Q: The target is protein YffB from Pseudomonadota: MSVTLYGIKNCSTMKKAFDWCEERGIEYAFHDYQKLGVPRERLVLWCQAVGWKTLVNTKGTTYRKLSPEQQEITTQSKAVALMLEYPSLIKRPVVEAEGQLLVGFDPALFASFVK

The starting antibody Fv, numbered sequentially along each chain, is: VH: EVQLVESGGGLIQPGGSLRLSCVVSGFTSDLYFESWIRQAPGKGLEWVSVIPLIRNINYADSVKGRFTISRDSSQNTLYLQMNSLRAEDTAVYYCARLTAANIAWGQGTLVTVSS VL: DIQMTQSPSPLSASVGDRVTITCQASQDIYITLNWYQQKPGKAPKLLIHDATSLQAGVPSRFSGSGSGTDFTFTISSLQPEDIATYYCQQGDSNPWTFGGGTKVEIK

The two are predicted to dock like this:
């Protein structure tokens, strides 16, 4: 079984997720958007599976710095384009395990998701 | 090539329960999502449920609270637990696997809900 | 939910005819639209994904076009084995929704 965490390394939420896995001896891979880029095909599949509204972080500073035109997101294609250009718009972490996703870090859900 | 084989269909009285199974083999995608789709006799296709995330499992309004989708990754098996069955649940039930490249379908299993 | 309106339904045509089926989404779904063929007693078969991309092994007489809300499926020269019901399906948001189907018959 493999667990993959997607995100940006220097983020307090990501550190909590890393620490949680390490404290429990859970092996995981980390896909750092800054080193490897946002994986476009996976991003599209994530949007198809859970909806782009679940993935886009509209409460952070990156969203607030967008122009009013950019902030008006009404389609998956626009959401994908923005998340590719500004990876910090993707809610962190995105977690893949056994062909399933978890968006965000919640210890109770994480425990049930990974075991 | 993905193969999906449904089983567990049959005749049941209204108010009864059935559990459908879908055994998946042959495909080696590292990311996929699974779904149940149904087709009432002589009718079109209706989405029932998709399992991408524990928290974000989605159900059609007509089955919420009665049906539960679940997965046993160790056996590559998808389940649909159907409770409080109604005549309008009569249909052929298909499992499907969504990847970035395609959607694969099983052959279907018939559920008939009749007095 | 995204409504998918499919037309015509049904459709009768002669062998060799060009057959066109349209599908309209109630909101912008970009290109996230699939076309299926279903023969009686069989599971649906994916013919076209992402509006225009032909699945491997699908004859070239089948094609798709469109983006946004308006999509078209075409059989350039109808063959006897193409008698089936055709469905469009959006995969942009949950729940996935299907068109009502177009039953294609040979007259």
């Amino acid at each position: 079984m493999s667990v993959t965490l997607y995100g940006i390394k220097n983020c307090s939420t990501m550190k909590k997720a890393f620490d949680w896995c390490e404290e429990r001896g859970i092996e995981y891979a980390f896909h750092d958007y800054q080193k490897l880029g946002v994986p476009r095909e996976r991003l599209v599949l994530w949007c198809q599976a859970v909806g782009w509204k679940t993935l886009v972080n509209t409460k952070g500073t990156t969203y607030r710095k967008l122009s009013p035109e950019q902030q008006e997101i009404t389609t998956q294609s626009k959401a994908v384009a923005l998340m590719l250009e500004y990876p910090s718009l993707i809610k962190r972490p995105v977690v893949e395990a056994e062909g399933q996703l978890l968006v965000g870090f919640d210890p109770a859900l994480f425990a049930s998701f990974v075991k | 090539e993905v193969q999906l084989v449904e089983s567990g269909g049959g005749l049941i009285q209204p108010g009864g329960s059935l559990r459908l199974s879908c055994v998946v083999s042959g495909f080696t995608s590292d990311l996929y999502f699974e779904s149940w789709i149904r087709q009432a006799p002589g009718k079109g296709l209706e989405w029932v449920s998709v399992i991408p995330l524990i928290r974000n499992i989605n159900y059609a309004d007509s089955v919420k609270g009665r049906f539960t989708i679940s997965r046993d990754s160790s056996q590559n098996t998808l389940y649909l637990q159907m409770n409080s069955l109604r005549a309008e649940d009569t249909a052929v039930y298909y499992c499907a696997r969504l990847t970035a490249a395609n959607i694969a379908w099983g052959q279907g299993t018939l559920v008939t809900v009749s007095s | 939910d995204i409504q998918m309106t499919q037309s015509p339904s049904p459709l009768s045509a002669s062998v060799g005819d060009r057959v066109t089926i349209t599908c309209q989404a109630s909101q912008d779904i970009y290109i996230t639209l699939n076309w299926y063929q279903q023969k009686p007693g069989k599971a649906p078969k994916l013919l076209i994904h992402d509006a225009t991309s032909l699945q491997a092994g699908v004859p070239s007489r089948f094609s798709g076009s469109g983006s946004g809300t308006d999509f078209t499926f075409t059989i350039s020269s109808l063959q006897p084995e193409d008698i089936a019901t055709y469905y469009c399906q959006q995969g942009d948001s949950n729940p996935w929704t299907f068109g009502g189907g177009t039953k294609v018959e040979i007259k």

All structures and effects on binding here come from computation, not experiment. What does light Y30→D do?

A: It makes a better predicted binder and is kept. The tyrosine only grazes target R40 and S77, whereas the aspartate, in a shifted pose, rests against T75 and S77 and hydrogen-bonds to S77. A short hydrogen-bond acceptor seems to suit these hydroxyl-bearing residues.

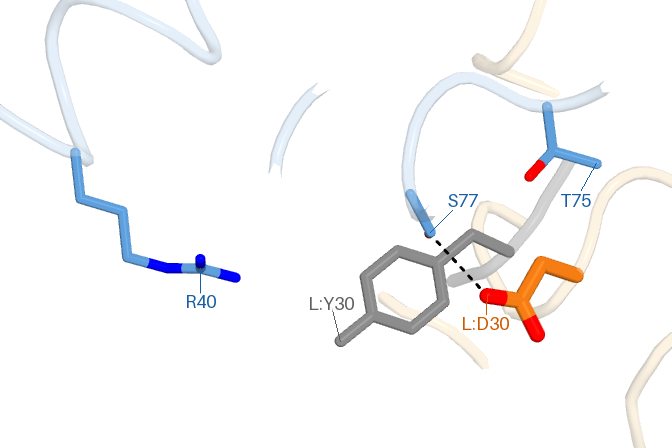
Light Y30→D near target R40, T75 and S77, with the old side chain gray, the new one orange and target residues blue. In every panel, a dashed line is a polar contact in that particular model; the text goes by what most predictions agree on, which may be fewer bonds.

Q: What about heavy N58→S with heavy A100→G?

A: The result is a poorer predicted binder, so both are dropped. Heavy N58 has little contact to lose, but glycine gives up alanine's packing against target E41. The missing methyl may matter, though neither mutation is tested alone.

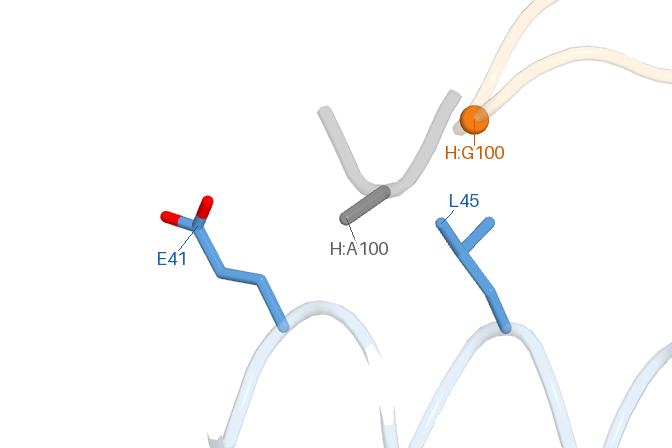
Heavy A100→G near target E41 and L45.

Q: And heavy D30→T?

A: Predicted binding is about unchanged, and the best design so far stays. The salt bridge to target R42 disappears with no steady replacement, suggesting that it contributes little.

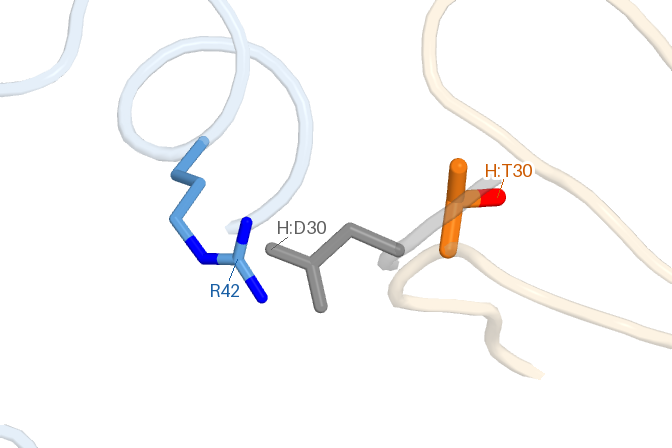
Heavy D30→T beside target R42.

Q: How does light I29→G with light D30→L fare?

A: This is a comparable predicted binder and is not kept. Leucine loses the aspartate's contacts with target T75 and S77, but the pose shifts and the glycine forms a backbone hydrogen bond with S77, perhaps compensating.

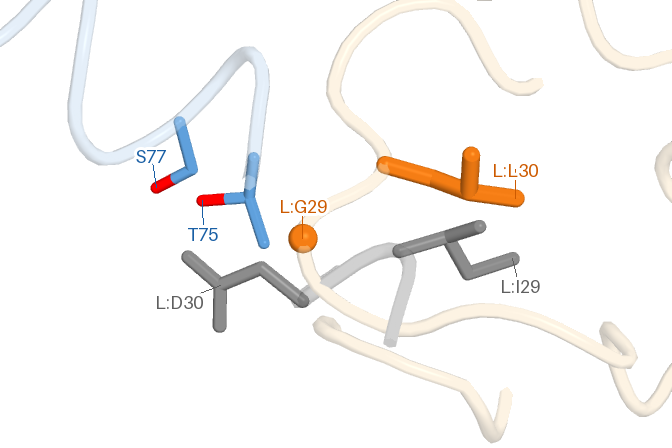
Light I29→G and D30→L near target T75 and S77.

Q: What happens with light T32→Q?

A: It gives a far poorer predicted binder and is set aside. The threonine hydrogen-bonds to target S77. With the longer glutamine, no reliable pose emerges, so contacts cannot explain the loss.

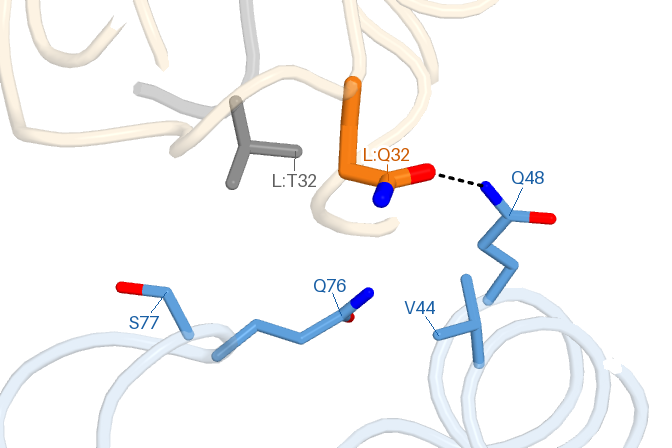
Light T32→Q near target V44, Q48, Q76 and S77.

Q: Suppose the step is heavy L31→F with heavy F33→I?

A: That is a better predicted binder, and both carry forward. In CDR-H1, the new phenylalanine keeps leucine's contacts with target L45 and E96 and adds W46 and L101. Isoleucine stays on target L45 and A49, trading L101 for Q48. Moving the ring plausibly covers this largely hydrophobic patch more fully.

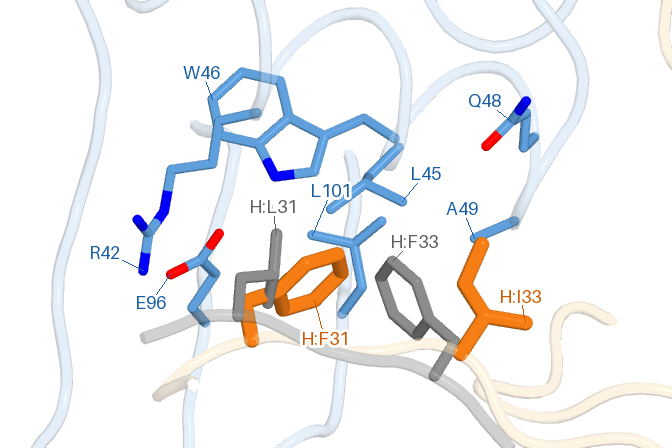
Heavy L31→F and F33→I among target R42, L45, W46, Q48, A49, E96 and L101.

Q: What comes of light I29→T with light N94→F?

A: A poorer predicted binder, so neither stays. Light position 29 only brushes target T75 either way, and phenylalanine loses asparagine's faint contact with target Q48 through G51. Such small differences leave the decline unexplained.

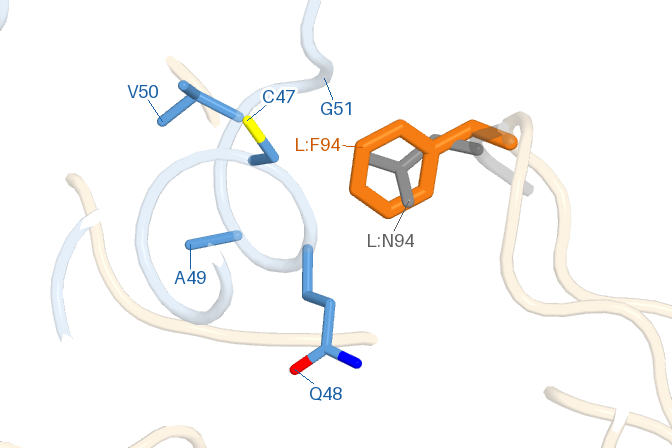
Light N94→F near target C47, Q48, A49, V50 and G51.

Q: And heavy I54→F with light W96→H?

A: Together they yield a better predicted binder and are retained. In CDR-H2, phenylalanine extends isoleucine's contact with target V50 to T54 and V103, while histidine packs against target Q48 as tryptophan does. Broader nonpolar contact may help, but the credit belongs to the pair.

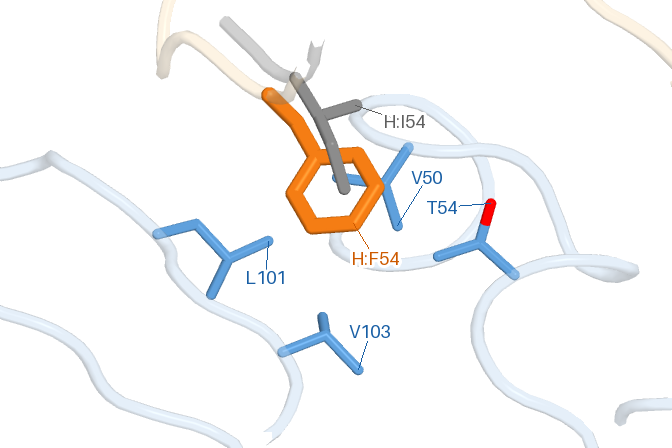
Heavy I54→F near target V50, T54, L101 and V103.

Q: What about heavy D30→T, L53→A and L98→Q together?

A: The trio is a better predicted binder and becomes the best design so far. Threonine again gives up the salt bridge to target R42, which heavy F31 now packs against. Heavy position 53 remains marginal, and glutamine keeps leucine's contact with target L45 but not Q48. These contacts offer no clear reason for the gain.

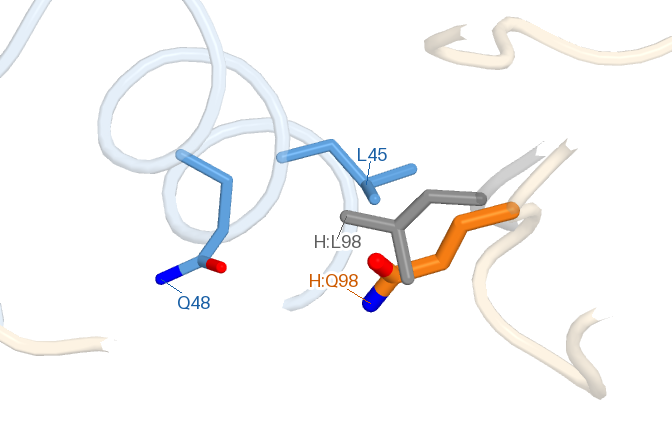
Heavy L98→Q beside target L45 and Q48.

Q: How about heavy F31→Y with heavy F54→E?

A: This variant is a much poorer predicted binder and is discarded. The pose moves, and tyrosine loses target R42 and W46 while gaining A49, G99 and Q100. Glutamate touches only target Q100, abandoning the ring's contacts with V50, T54, L102 and V103. Both mutations add polarity against mostly nonpolar surface, a possible cause.

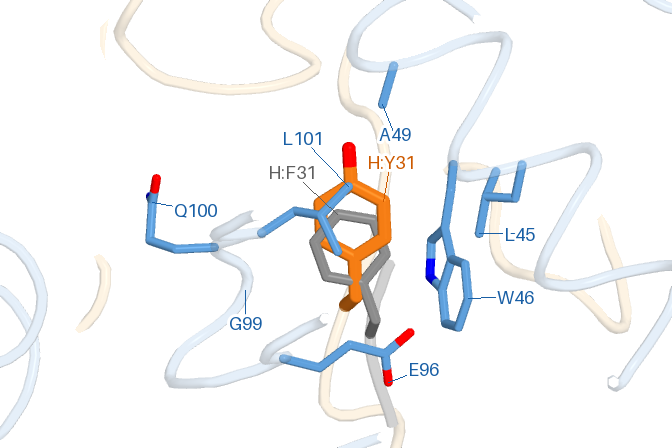
Heavy F31→Y, with the old binder laid onto the new pose, near target L45, W46, A49, E96, G99, Q100 and L101.

Q: What follows from heavy I33→F with heavy A100→Y?

A: A far poorer predicted binder, which is not kept. Phenylalanine adds target L45 and A49 to Q48, and tyrosine adds V44 to E41. However, heavy F31 loses target R42 and heavy Q98 loses L45, so the extra bulk may displace neighbours.

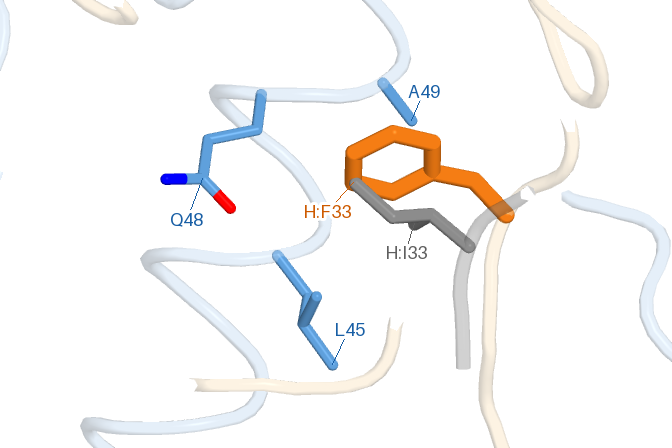
Heavy I33→F near target L45, Q48 and A49.

Q: And light I29→V?

A: It is an essentially equal predicted binder, so isoleucine stays. Both side chains merely skim target T75, leaving little for the change to affect.

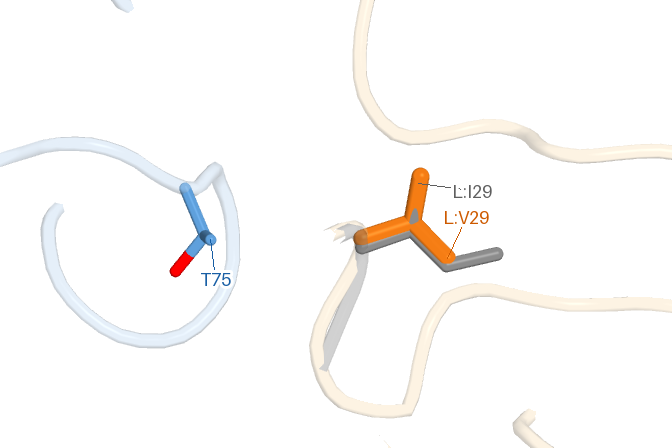
Light I29→V beside target T75.

Q: What do heavy F31→D, heavy T99→W and light H96→E do?

A: They produce a much poorer predicted binder and are dropped. No dependable pose is found. Acids replace the ring on target R42, L45, W46, E96 and L101 and the histidine on Q48, while a bulky tryptophan replaces a threonine that hardly reaches L45. Burying charge could be costly, but no single mutation can be blamed.

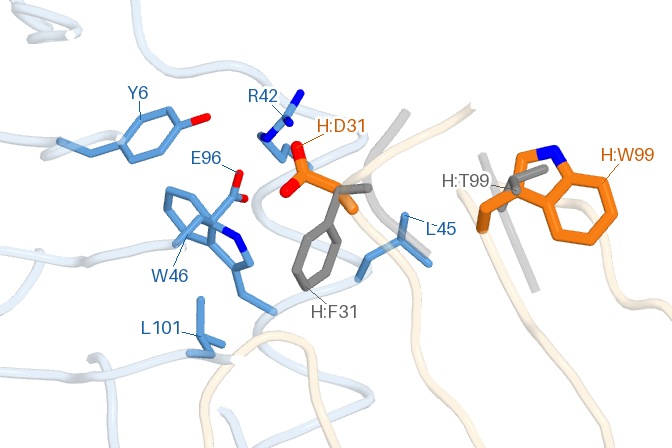
Heavy F31→D and T99→W, laid onto the earlier design's pose, near target Y6, R42, L45, W46, E96 and L101.

Q: What about heavy P52→I with light D30→N?

A: The pair makes a far poorer predicted binder and is left behind. In a shifted pose, isoleucine keeps proline's contact with target A49 but loses Q100 and L101. Asparagine gives up the packing on target T75 and S77, bonding to S77 through its own backbone. Either change could be responsible.

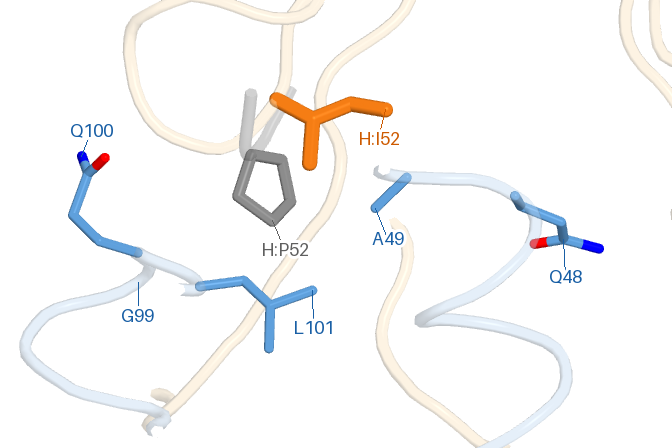
Heavy P52→I near target Q48, A49, G99, Q100 and L101.

Q: And light G91→Y with light N94→Y?

A: Predicted binding holds about level, and neither is adopted. In CDR-L3, light position 91 swaps a backbone hydrogen bond to target Q48 for packing, and light position 94 moves its hydrogen bond from the backbone of target A49 to that of Q48. The pose shifts, with gains and losses apparently balancing.

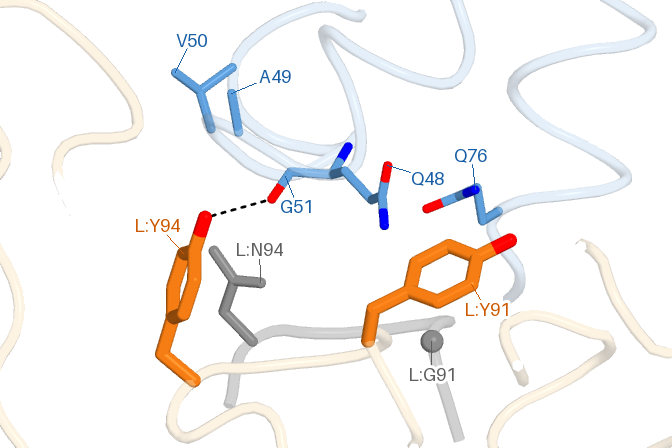
Light G91→Y and N94→Y near target Q48, A49, V50, G51 and Q76.

Q: How does heavy P52→L with light T32→Q turn out?

A: It is a better predicted binder, and both are kept. Leucine retains only target A49 of proline's contacts, but glutamine packs against and hydrogen-bonds to Q76, which threonine scarcely reaches here. As the pose shifts, heavy T30 gains hydrogen bonds to target E96 and G99, and heavy F54 leaves V50 and T54 for S112 and F113. Since light T32→Q fares badly in the earlier design, its effect seems to depend on its surroundings.

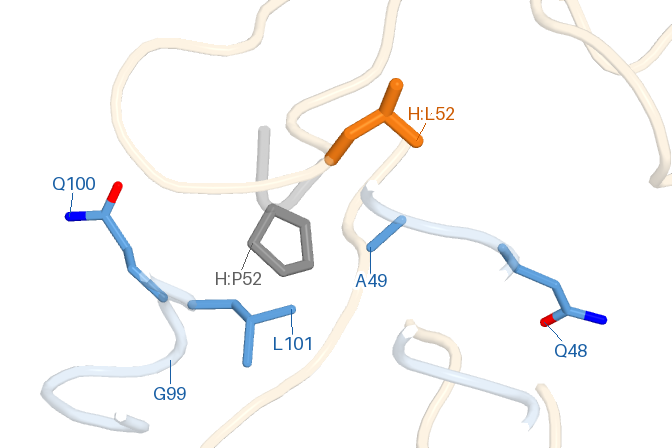
Heavy P52→L near target Q48, A49, G99, Q100 and L101.

Q: What about heavy F31→L with heavy F54→Y?

A: This gives a much poorer predicted binder and is dropped. Leucine loses the ring's contacts with target W46 and A49. Tyrosine keeps the backbone bond to target L101 and the packing on S112 and F113, and adds hydrogen bonds to S112. Lost hydrophobic contact may outweigh those bonds, though the two effects are not separated.

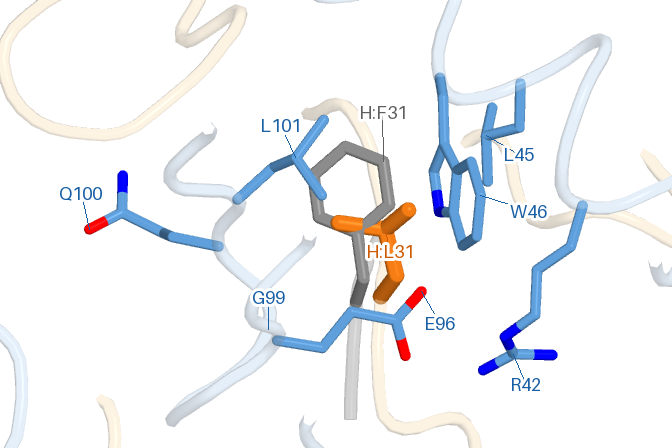
Heavy F31→L among target R42, L45, W46, E96, G99, Q100 and L101.

Q: Which design is best overall?

A: The one from the step pairing heavy P52→L with light T32→Q. It is a far better predicted binder than the start, with a confidently modelled interface. It carries heavy D30→T, L31→F, F33→I, P52→L, L53→A, I54→F and L98→Q, plus light Y30→D, T32→Q and W96→H.

Its sequence is: VH: EVQLVESGGGLIQPGGSLRLSCVVSGFTSTFYIESWIRQAPGKGLEWVSVILAFRNINYADSVKGRFTISRDSSQNTLYLQMNSLRAEDTAVYYCARQTAANIAWGQGTLVTVSS VL: DIQMTQSPSPLSASVGDRVTITCQASQDIDIQLNWYQQKPGKAPKLLIHDATSLQAGVPSRFSGSGSGTDFTFTISSLQPEDIATYYCQQGDSNPHTFGGGTKVEIK

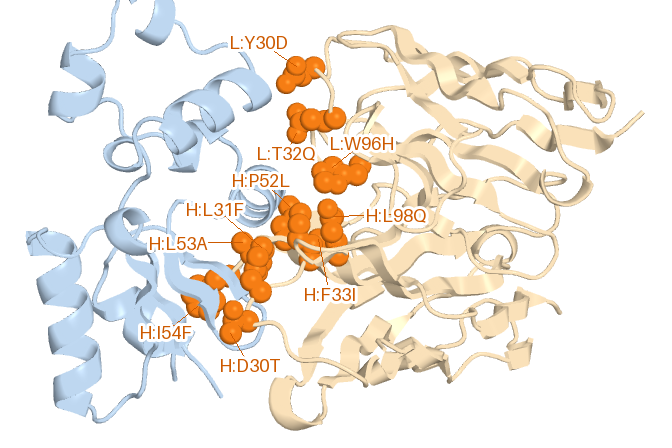
The final complex, with the target pale blue, the binder pale orange and side chains that differ from the start as orange spheres.

Q: What does this target want from a binder?

A: The predictions favor a hydrophobic centre. Heavy F31 covers target L45, W46, A49 and L101, supported by aliphatic side chains at heavy 33 and 52, while heavy F54 meets target S112 and F113.

Around it, they favor hydrogen-bonding side chains: heavy T30 for target R42 and E96, heavy Q98 for Q48, light D30 for S77 and, in this pose, light Q32 for Q76. The starting salt bridge to target R42 appears dispensable.

They caution against replacing either phenylalanine, especially with an acid, against adding rings at heavy 33 and 100 together, and against glycine at heavy 100. Most of this evidence comes from combined mutations, so preferences at single positions remain inferences.